# Side-chain substitutions in an antibody Fv directed at a PqqD family protein

A surface that mixes carboxylates with nonpolar patches poses a chemical problem: a binder must cover the hydrophobic groups while compensating any charges that it strips of water. The target here, a PqqD family protein from Actinomycetes, presents such a surface, formed largely by helices and adjoining loops. All structures are computer models, and every effect on binding is a prediction drawn from them, not a measurement.

Target sequence: MTPDSVPVPRLDVRFRNIRGQVLIARGEDALELTEAAAFVFRRIDGTRTVRRIGEELAAEYGIGADEAVTDAGDVLTHLAEAGFIGVEAPSS

Starting Fv: VH: QVQLVQSGAEVKKPGASVKVSCKASGYTFTDHIMHWVRQAPGQGLEWMGRIDAGDGDTKYAPRLQDRVTMTRDTSTSTVYMELSSLRSEDTAVYYCARERLSFHQIDYWGQGTTVTVSS VL: DVVMTQSPLSLPVTLGQPASISCKSSQSLLDKFGKNRLNWFQQRPGQSPRRLIYEASTRASGVPDRFSGSGSGTDFTLKISRVEAEDVGVYYCMQDFQTPWTFGQGTRLEIK

Backbone model:
């Protein structure tokens, strides 16, 4: 997933917040997210790019923009490969 | 830029304690977990445990849990590792290492602190 | 505990030639989402470790593309396509699949 990719939410994913940890589930699959990874997940709206989500992460957690875009990109790639989100190709 | 600056070298006798500090800068200290890893001379790396800088929660390697204490001071962005009842096999370089924001993975290391335990 | 075994422990290499380091774990490091929880660190002489590879094959930011990681499950490999003088040091694999986190013994890369 590149910084210009646009992640897309899936309607069949469920949230639970247990002792400050976010657990997301789809069918029999579940994934525990750190607080920062959950922040990234909640920014997925089908219009924000990976770059924009990373910039929002940088502002929230006080880390460098390049670090944050890489971190957000890795989170979103994990989520896509695990089947918790979709991805649209960037418009040309 | 992320920096982890550790306290200076220590020489201790068996049975004493040592407290090593690690001062963080370049990021929001309380949002990250800090790990401690040591390296005996000519040996590999050993994970000692970690502390959540935000709430002070700790997890220690079972082999060390009776002797290690990790604390933090949010006002100075500093973590501490204290190892008690020192033995000669505790002679090592001690590193602090930051955990990545969204994953349980080490991304940055301090410069190391040499602790020598000798009679 | 997960035991991590590296080979070779000493690796003399001619400048410009490839190098290959093996790391084997005592149990699978593949998590339920298909990610291998295996990292490679480089420790240059007199320096602290530096992250090279995470999740078995993903290069960390700023790491040259001559470094690559591969493998899955219990068998992992770090490759350097063309060794440069600055690559001298000790290379460690580490698993972050379960606590306690554990490291391989290290592989000392030297220029012969």
């Amino acid at each position: 997933m590149t910084p210009d990719s646009v992640p897309v939410p899936r309607l069949d994913v469920r949230f639970r917040n247990i002792r400050g940890q976010v657990l997301i589930a789809r069918g029999e699959d579940a994934l525990e997210l750190t607080e920062a990874a959950a922040f990234v997940f909640r920014r997925i709206d089908g219009t924000r790019t990976v770059r924009r989500i990373g910039e929002e992460l940088a502002a929230e957690y006080g880390i460098g923009a390049d670090e944050a875009v890489t971190d957000a990109g890795d989170v979103l790639t994990h989520l896509a490969e695990a089947g918790f989100i979709g991805v649209e190709a960037p418009s040309s | 830029q992320v920096q982890l600056v550790q306290s200076g070298a220590e020489v201790k006798k068996p049975g004493a304690s040592v407290k090593v500090s690690c001062k963080a800068s370049g990021y929001t200290f309380t949002d990250h977990i800090m790990h401690w890893v040591r390296q005996a001379p000519g040996q590999g790396l050993e994970w000692m445990g970690r502390i959540d800088a935000g709430d002070g929660d700790t997890k220690y390697a079972p082999r060390l849990q009776d002797r290690v204490t990790m604390t933090r001071d949010t006002s100075t962005s500093t973590v501490y590792m204290e190892l008690s009842s020192l033995r000669s096999e505790d002679t090592a370089v001690y590193y602090c290492a930051r955990e990545r924001l969204s994953f349980h993975q080490i991304d940055y290391w301090g410069q190391g602190t040499t602790v020598t335990v000798s009679s | 505990d997960v035991v991590m075994t590296q080979s070779p422990l000493s690796l003399p290499v001619t400048l410009g030639q490839p190098a290959s380091i093996s790391c084997k774990s005592s149990q699978s490091l593949l998590d339920k989402f298909g990610k291998n929880r295996l990292n490679w660190f480089q420790q240059r002489p007199g320096q602290s470790p530096r992250r090279l590879i995470y999740e078995a094959s993903t290069r960390a930011s700023g790491v040259p593309d001559r470094f690559s990681g591969s493998g899955s499950g219990t068998d992992f490999t770090l490759k350097i396509s063309r060794v440069e003088a600055e690559d001298v040091g000790v290379y460690y694999c580490m698993q972050d699949f379960q606590t306690p986190w554990t490291f391989g013994q290290g592989t000392r890369l030297e220029i012969k």

Residues are numbered sequentially along each chain. In the starting model, heavy-chain R98 and R100 of CDR-H3 form salt bridges with target carboxylates, while heavy-chain L101, S102 and F103 lie against the neighboring surface. The light chain reaches target L31, D74, H78, E81 and A82. Each step modifies the running best, initially this Fv, and is compared with it.

## Step 1: heavy-chain R98Y/R100Y

The R98Y/R100Y variant scores far below the starting Fv and is set aside. Heavy-chain R98 originally pairs with target E67, and heavy-chain R100 with target D71 and D74. The variant cannot be placed reliably on the target. Losing both positive charges beside these carboxylates is a likely cause, although the two effects are not separated.

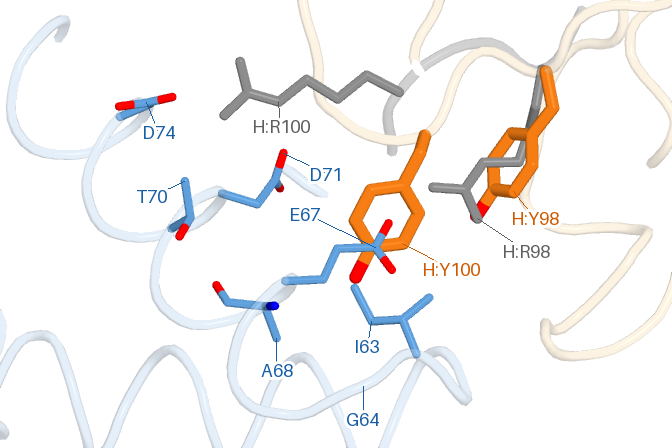
Heavy-chain R98Y/R100Y is overlaid on the earlier pose near target E67, D71 and D74, with old side chains gray, new ones orange and target residues blue. Here and below, any dashes link polar atoms that lie close in one sampled model; the discussion ignores those that don't recur across predictions.

## Step 2: heavy-chain S102Q and light-chain K32L

Together, these substitutions have a strongly negative predicted effect, and neither is kept. Heavy-chain S102 rests against target A37 and hydrogen-bonds to target T34 and D71, whereas light-chain K32 only grazes target A30. No dependable binding mode emerges for the variant. The serine's closer involvement suggests that glutamine is too long for its position, but the leucine may also contribute.

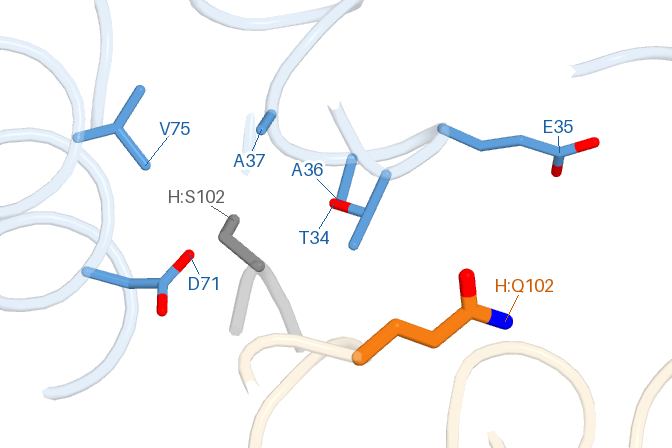
Heavy-chain S102Q is overlaid on the earlier pose near target T34, A37 and D71.

## Step 3: heavy-chain F103S and light-chain Y54F

This variant is expected to be a much weaker binder, so the starting Fv remains the running best. Heavy-chain F103 covers target D74, V75 and H78, and light-chain Y54 hydrogen-bonds to target D74. One substitution removes an aromatic ring and the other a hydroxyl. Either loss could matter, and the variant's orientation is too uncertain to tell which.

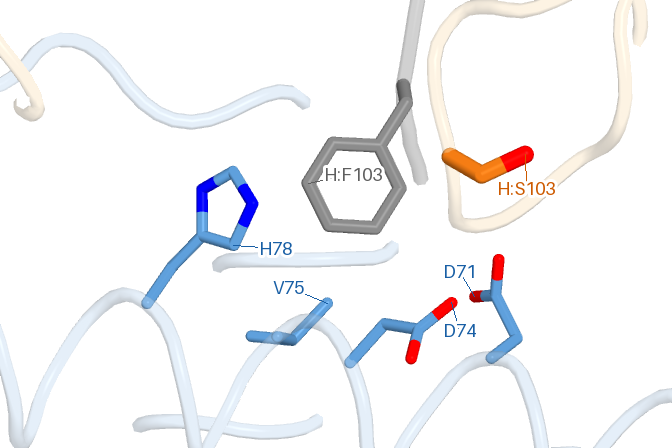
Heavy-chain F103S is superimposed on the earlier pose beside target D74, V75 and H78.

## Step 4: heavy-chain D107M and light-chain K35F

The modelled interaction gets much stronger with this pair, which enters the running best. Heavy-chain D107 holds a negative charge close to target E67, whereas methionine packs against that glutamate. Light-chain K35 gives up a salt bridge to target E81, but the phenylalanine lies against both target H78 and E81. Elsewhere, heavy-chain Y108 gains a hydrogen bond and packing with target E67, and heavy-chain H104 meets target T34. Relief of charge repulsion and broader packing are both plausible causes, and neither substitution can be credited alone.

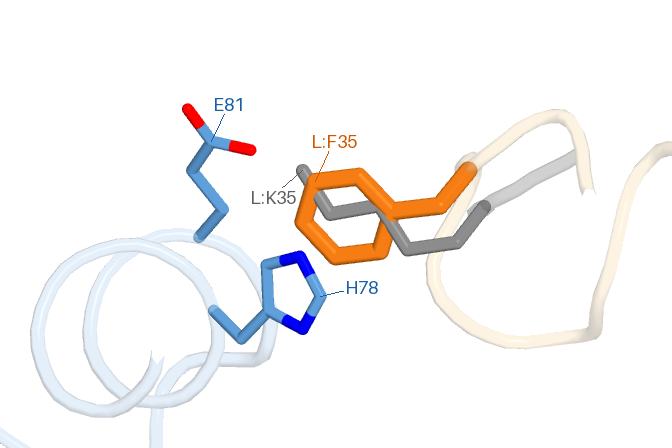
Light-chain K35F is shown with target H78 and E81.

## Step 5: heavy-chain R98G/Y108W

R98G/Y108W is predicted to be highly deleterious and is dropped. In the running best, both residues engage target E67, the arginine through a salt bridge and the tyrosine through a hydrogen bond. The new contacts cannot be assigned with confidence. Glycine lacks the charge and tryptophan the hydroxyl, so the glutamate probably loses its polar partners.

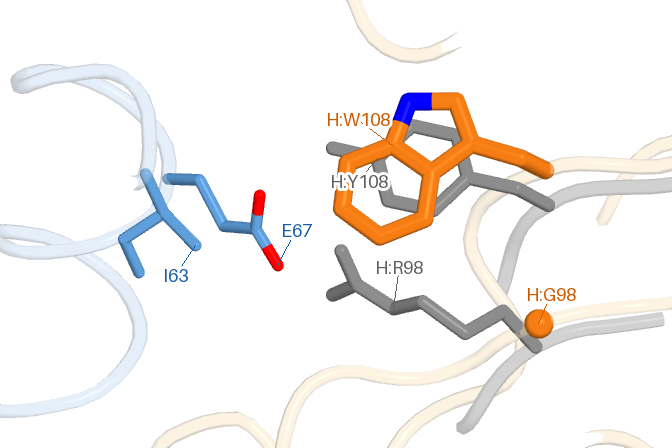
Heavy-chain R98G/Y108W is overlaid on the earlier pose near target I63 and E67.

## Step 6: heavy-chain D31I

D31I is predicted to be neutral, and the aspartate stays. Either side chain at this CDR-H1 position rests against target Y61. Removing the charge and adding nonpolar surface apparently offers no net advantage here.

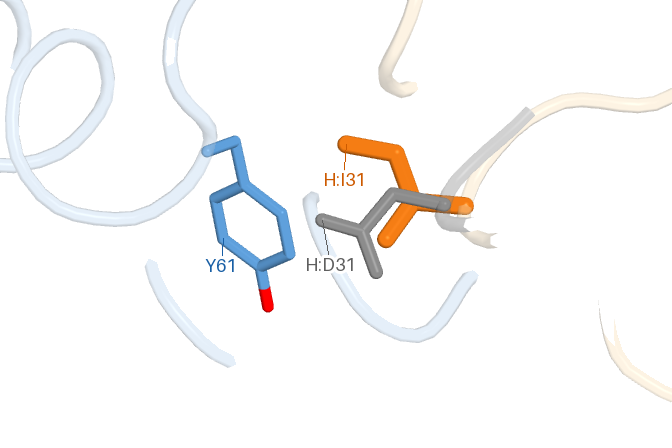
Heavy-chain D31I is shown beside target Y61.

## Step 7: heavy-chain R100W

On its own, R100W scores far below the running best and is rejected. The arginine bridges target D71 and D74, and with tryptophan the Fv finds no well-defined position. This single substitution shows that the site is sensitive, most likely because a neutral aromatic ring cannot compensate two neighboring carboxylates.

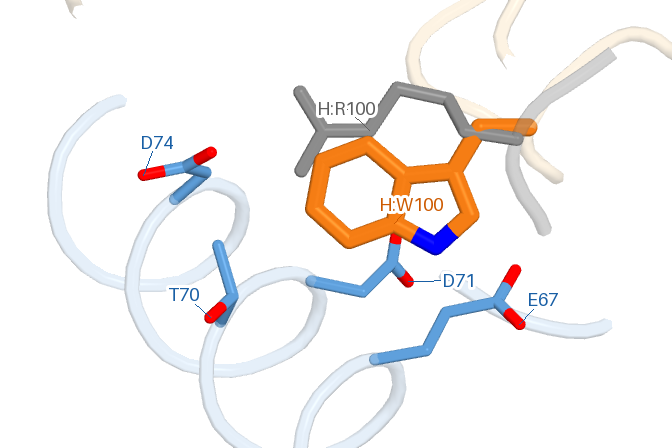
Heavy-chain R100W is placed on the earlier pose near target T70, D71 and D74.

## Step 8: heavy-chain L101K

The predicted effect of L101K is large and negative, and the leucine is retained. It occupies a hydrophobic patch made of target A36, L57, Y61 and I63. The lysine variant yields no trustworthy complex, consistent with the cost of burying a charge among nonpolar groups, even on an otherwise acidic surface.

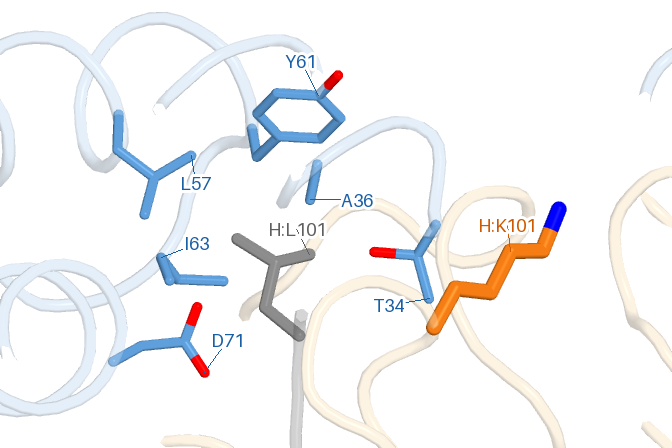
Heavy-chain L101K is overlaid on the earlier pose among target A36, L57, Y61 and I63.

## Step 9: heavy-chain S102A/H104Q

With S102A/H104Q the modelled interaction gets weaker, and the pair is not carried forward. The serine's hydrogen bonds to target T34 and D71 and its contact with target A37 give way to simple packing of alanine against target D71. The glutamine does not maintain the histidine's contact with target T34. Either set of losses could explain the decline.

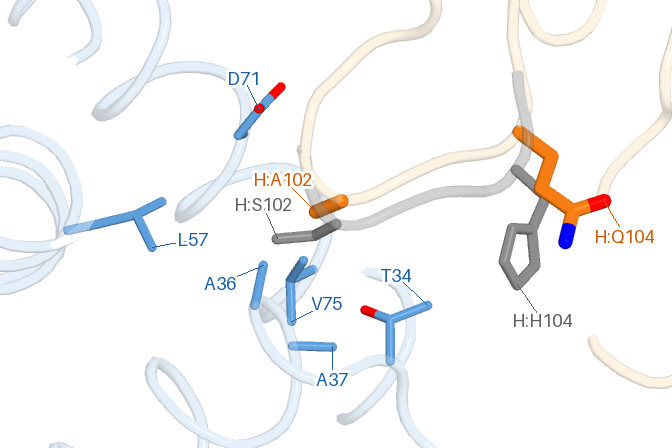
Heavy-chain S102A/H104Q is shown with target T34, A37 and D71.

## Step 10: heavy-chain D31N

D31N scores above the running best and is adopted. Asparagine keeps the packing against target Y61 and adds a hydrogen bond to its backbone. Meanwhile, heavy-chain T28 loses its own bond to that backbone, and heavy-chain H104 leaves target T34. Because isoleucine also removes the charge yet is neutral, the gain more likely reflects the amide's ability to donate a hydrogen bond.

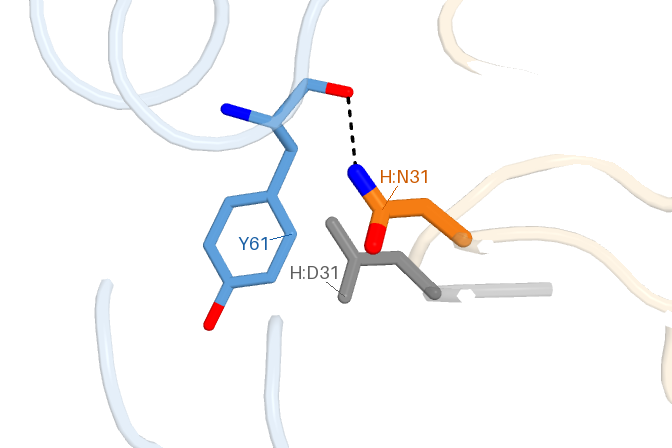
Heavy-chain D31N is shown beside target Y61.

## Step 11: light-chain T99L

The modelled interaction is essentially unchanged by T99L, which is not kept. Neither threonine nor leucine at this CDR-L3 position makes a persistent contact with the target, in keeping with the neutral result.

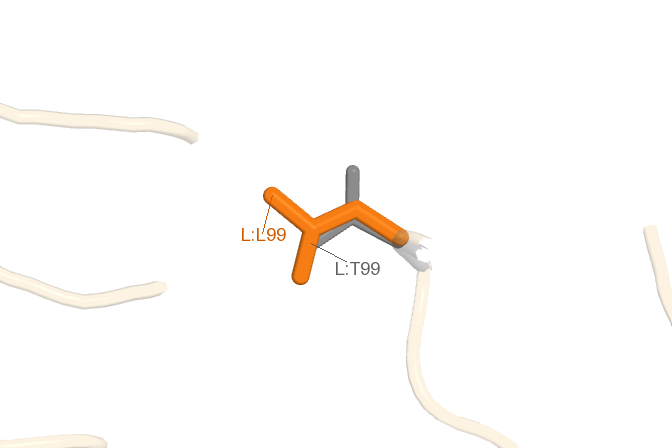
Light-chain T99L is shown with no target residue near enough to be drawn.

## Step 12: heavy-chain R100N/Y108F

The R100N/Y108F variant is expected to be a far weaker binder and is discarded. Asparagine only brushes target D71, where arginine forms salt bridges to both target D71 and D74. Phenylalanine still lies against target E67 but lacks the tyrosine's hydrogen bond. Contacts also lapse between heavy-chain S102 and target A37, and between light-chain F33 and target A82. Step 7 makes the arginine the likelier source of the loss, although a cost from the missing hydroxyl is not excluded.

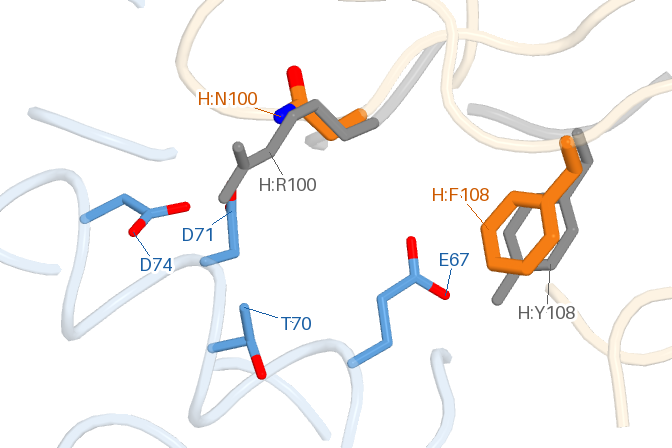
Heavy-chain R100N/Y108F is shown with target E67, D71 and D74.

## Step 13: heavy-chain S102Y and light-chain F33T

This combination is predicted to be strongly deleterious, and the running best stands. The tyrosine touches target A37 and V75 but makes none of the serine's hydrogen bonds. Light-chain F33 spreads over target A30, L31, A82 and F84, whereas threonine makes only glancing contact with target L31 and H78. Both lost polar bonds and reduced hydrophobic cover may contribute.

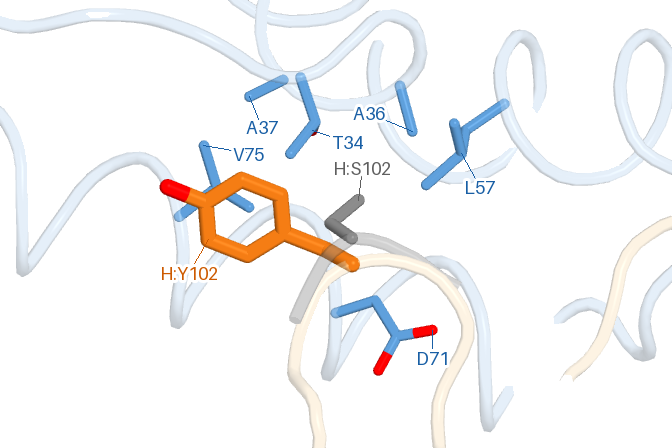
Heavy-chain S102Y is shown among target T34, A37, D71 and V75.

## Step 14: heavy-chain L101V and light-chain R37H

The predicted effect of this pair is positive, and both substitutions join the running best. Valine keeps the leucine's contacts with target A36, Y61 and I63 but no longer reaches target L57. Heavy-chain S102 now meets target A36, and heavy-chain H104 returns to target T34. Light-chain position 37 has no lasting target contact before or after. The smaller valine may let CDR-H3 settle more closely, but an indirect effect of the light-chain histidine is also possible.

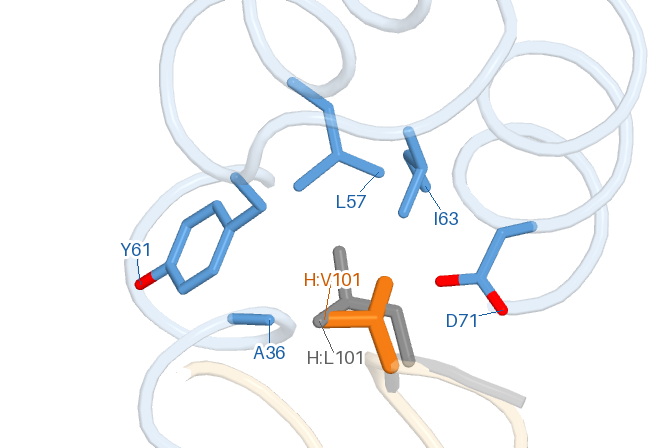
Heavy-chain L101V is shown among target A36, L57, Y61 and I63.

## Step 15: heavy-chain R100H/S102K

R100H/S102K scores far below the running best and is not retained. The arginine normally pairs with target D71 and D74, while the serine fits against target A36 and A37 and bonds to target T34 and D71. Modelling gives no convincing arrangement for the variant. Histidine is shorter than arginine and mostly uncharged, and lysine probably crowds the space that serine fills.

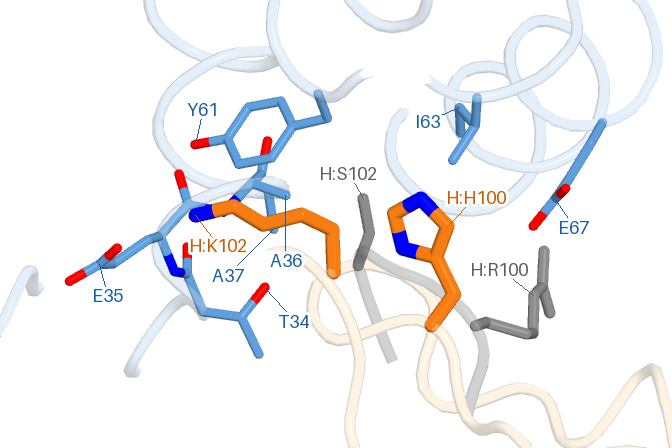
Heavy-chain R100H/S102K is overlaid on the earlier pose near target T34, A36, A37 and E67.

## Step 16: heavy-chain S102A and light-chain F35Y

This pair is predicted to be neutral, leaving the running best as it is. Alanine loses the serine's side-chain bond to target D71 and its contact with target A37, but here the backbone hydrogen bonds to target T34 and D71 persist. Target D71 also gains packing from heavy-chain R100 and a backbone hydrogen bond from heavy-chain V101.

Light-chain Y35 stays against target H78 and hydrogen-bonds to target E81, while packing is lost between heavy-chain Y108 and target E67 and between light-chain E55 and target H78. Gains and losses may cancel. The serine hydroxyl appears dispensable in this setting, so the decline in step 9 cannot simply be assigned to its removal.

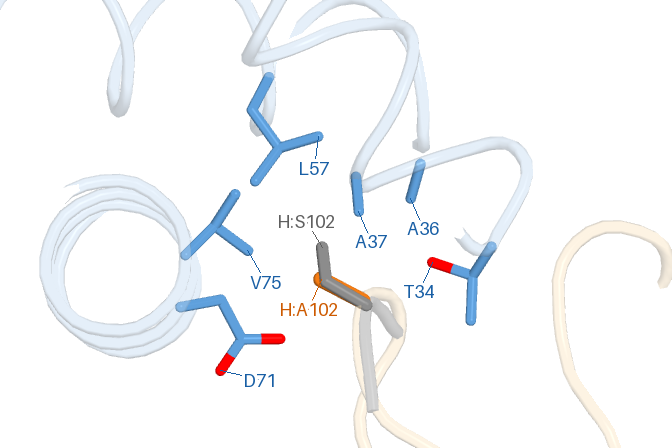
Heavy-chain S102A is shown with target T34, A36, A37 and D71.

## Step 17: heavy-chain S102K

The modelled interaction gets much weaker with S102K alone, and the serine stays. Its neighbors are target T34, A36, A37 and D71, and no reliable complex forms with lysine in its place. The nearby carboxylate does not appear to offset the added bulk. A size limit would also fit the poor results for the variants carrying glutamine or tyrosine here.

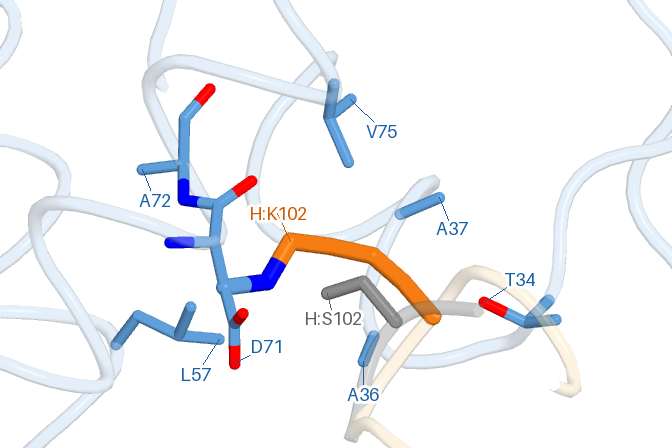
Heavy-chain S102K is superimposed on the earlier pose near target T34, A36, A37 and D71.

## Heavy-chain D31N/L101V/D107M with light-chain K35F/R37H

The best design overall combines the substitutions of steps 4, 10 and 14. It scores far above the starting Fv, and its interface is predicted with confidence.

Final Fv: VH: QVQLVQSGAEVKKPGASVKVSCKASGYTFTNHIMHWVRQAPGQGLEWMGRIDAGDGDTKYAPRLQDRVTMTRDTSTSTVYMELSSLRSEDTAVYYCARERVSFHQIMYWGQGTTVTVSS VL: DVVMTQSPLSLPVTLGQPASISCKSSQSLLDKFGFNHLNWFQQRPGQSPRRLIYEASTRASGVPDRFSGSGSGTDFTLKISRVEAEDVGVYYCMQDFQTPWTFGQGTRLEIK

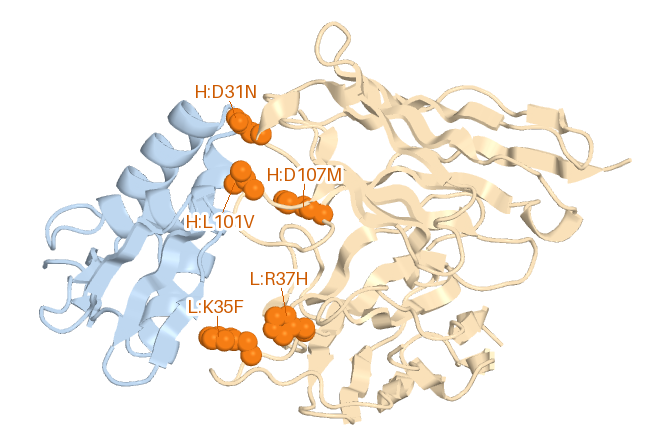
The final complex is shown with the target pale blue, the binder pale orange and the side chains that differ from the start as orange spheres.

## What the predictions favor at this site

The predictions favor arginines at heavy-chain positions 98 and 100, facing target E67, D71 and D74, with hydrogen bonds from heavy-chain Y108 and light-chain Y54 alongside. The evidence is clearest for heavy-chain R100, since the others change only in pairs. Heavy-chain position 101 suits an aliphatic residue such as valine or leucine, and heavy-chain position 102 a small one, serine or in some settings alanine, that preserves the backbone hydrogen bonds.

Around this core, the favored design has aromatic rings at heavy-chain position 103 and light-chain positions 33 and 35, covering target L31, V75, H78 and A82. It also has an uncharged side chain at heavy-chain position 107 and an amide at heavy-chain position 31 that bonds to the backbone of target Y61.

The models argue against removing the arginines, enlarging heavy-chain residue 102 or placing lysine in the hydrophobic patch. Paired substitutions also caution against trading the aromatic rings for small polar groups or setting a carboxylate beside target E67. Positive charge is expected to help where it has room to pair with a target carboxylate, and the acidity of the site does not justify adding it elsewhere.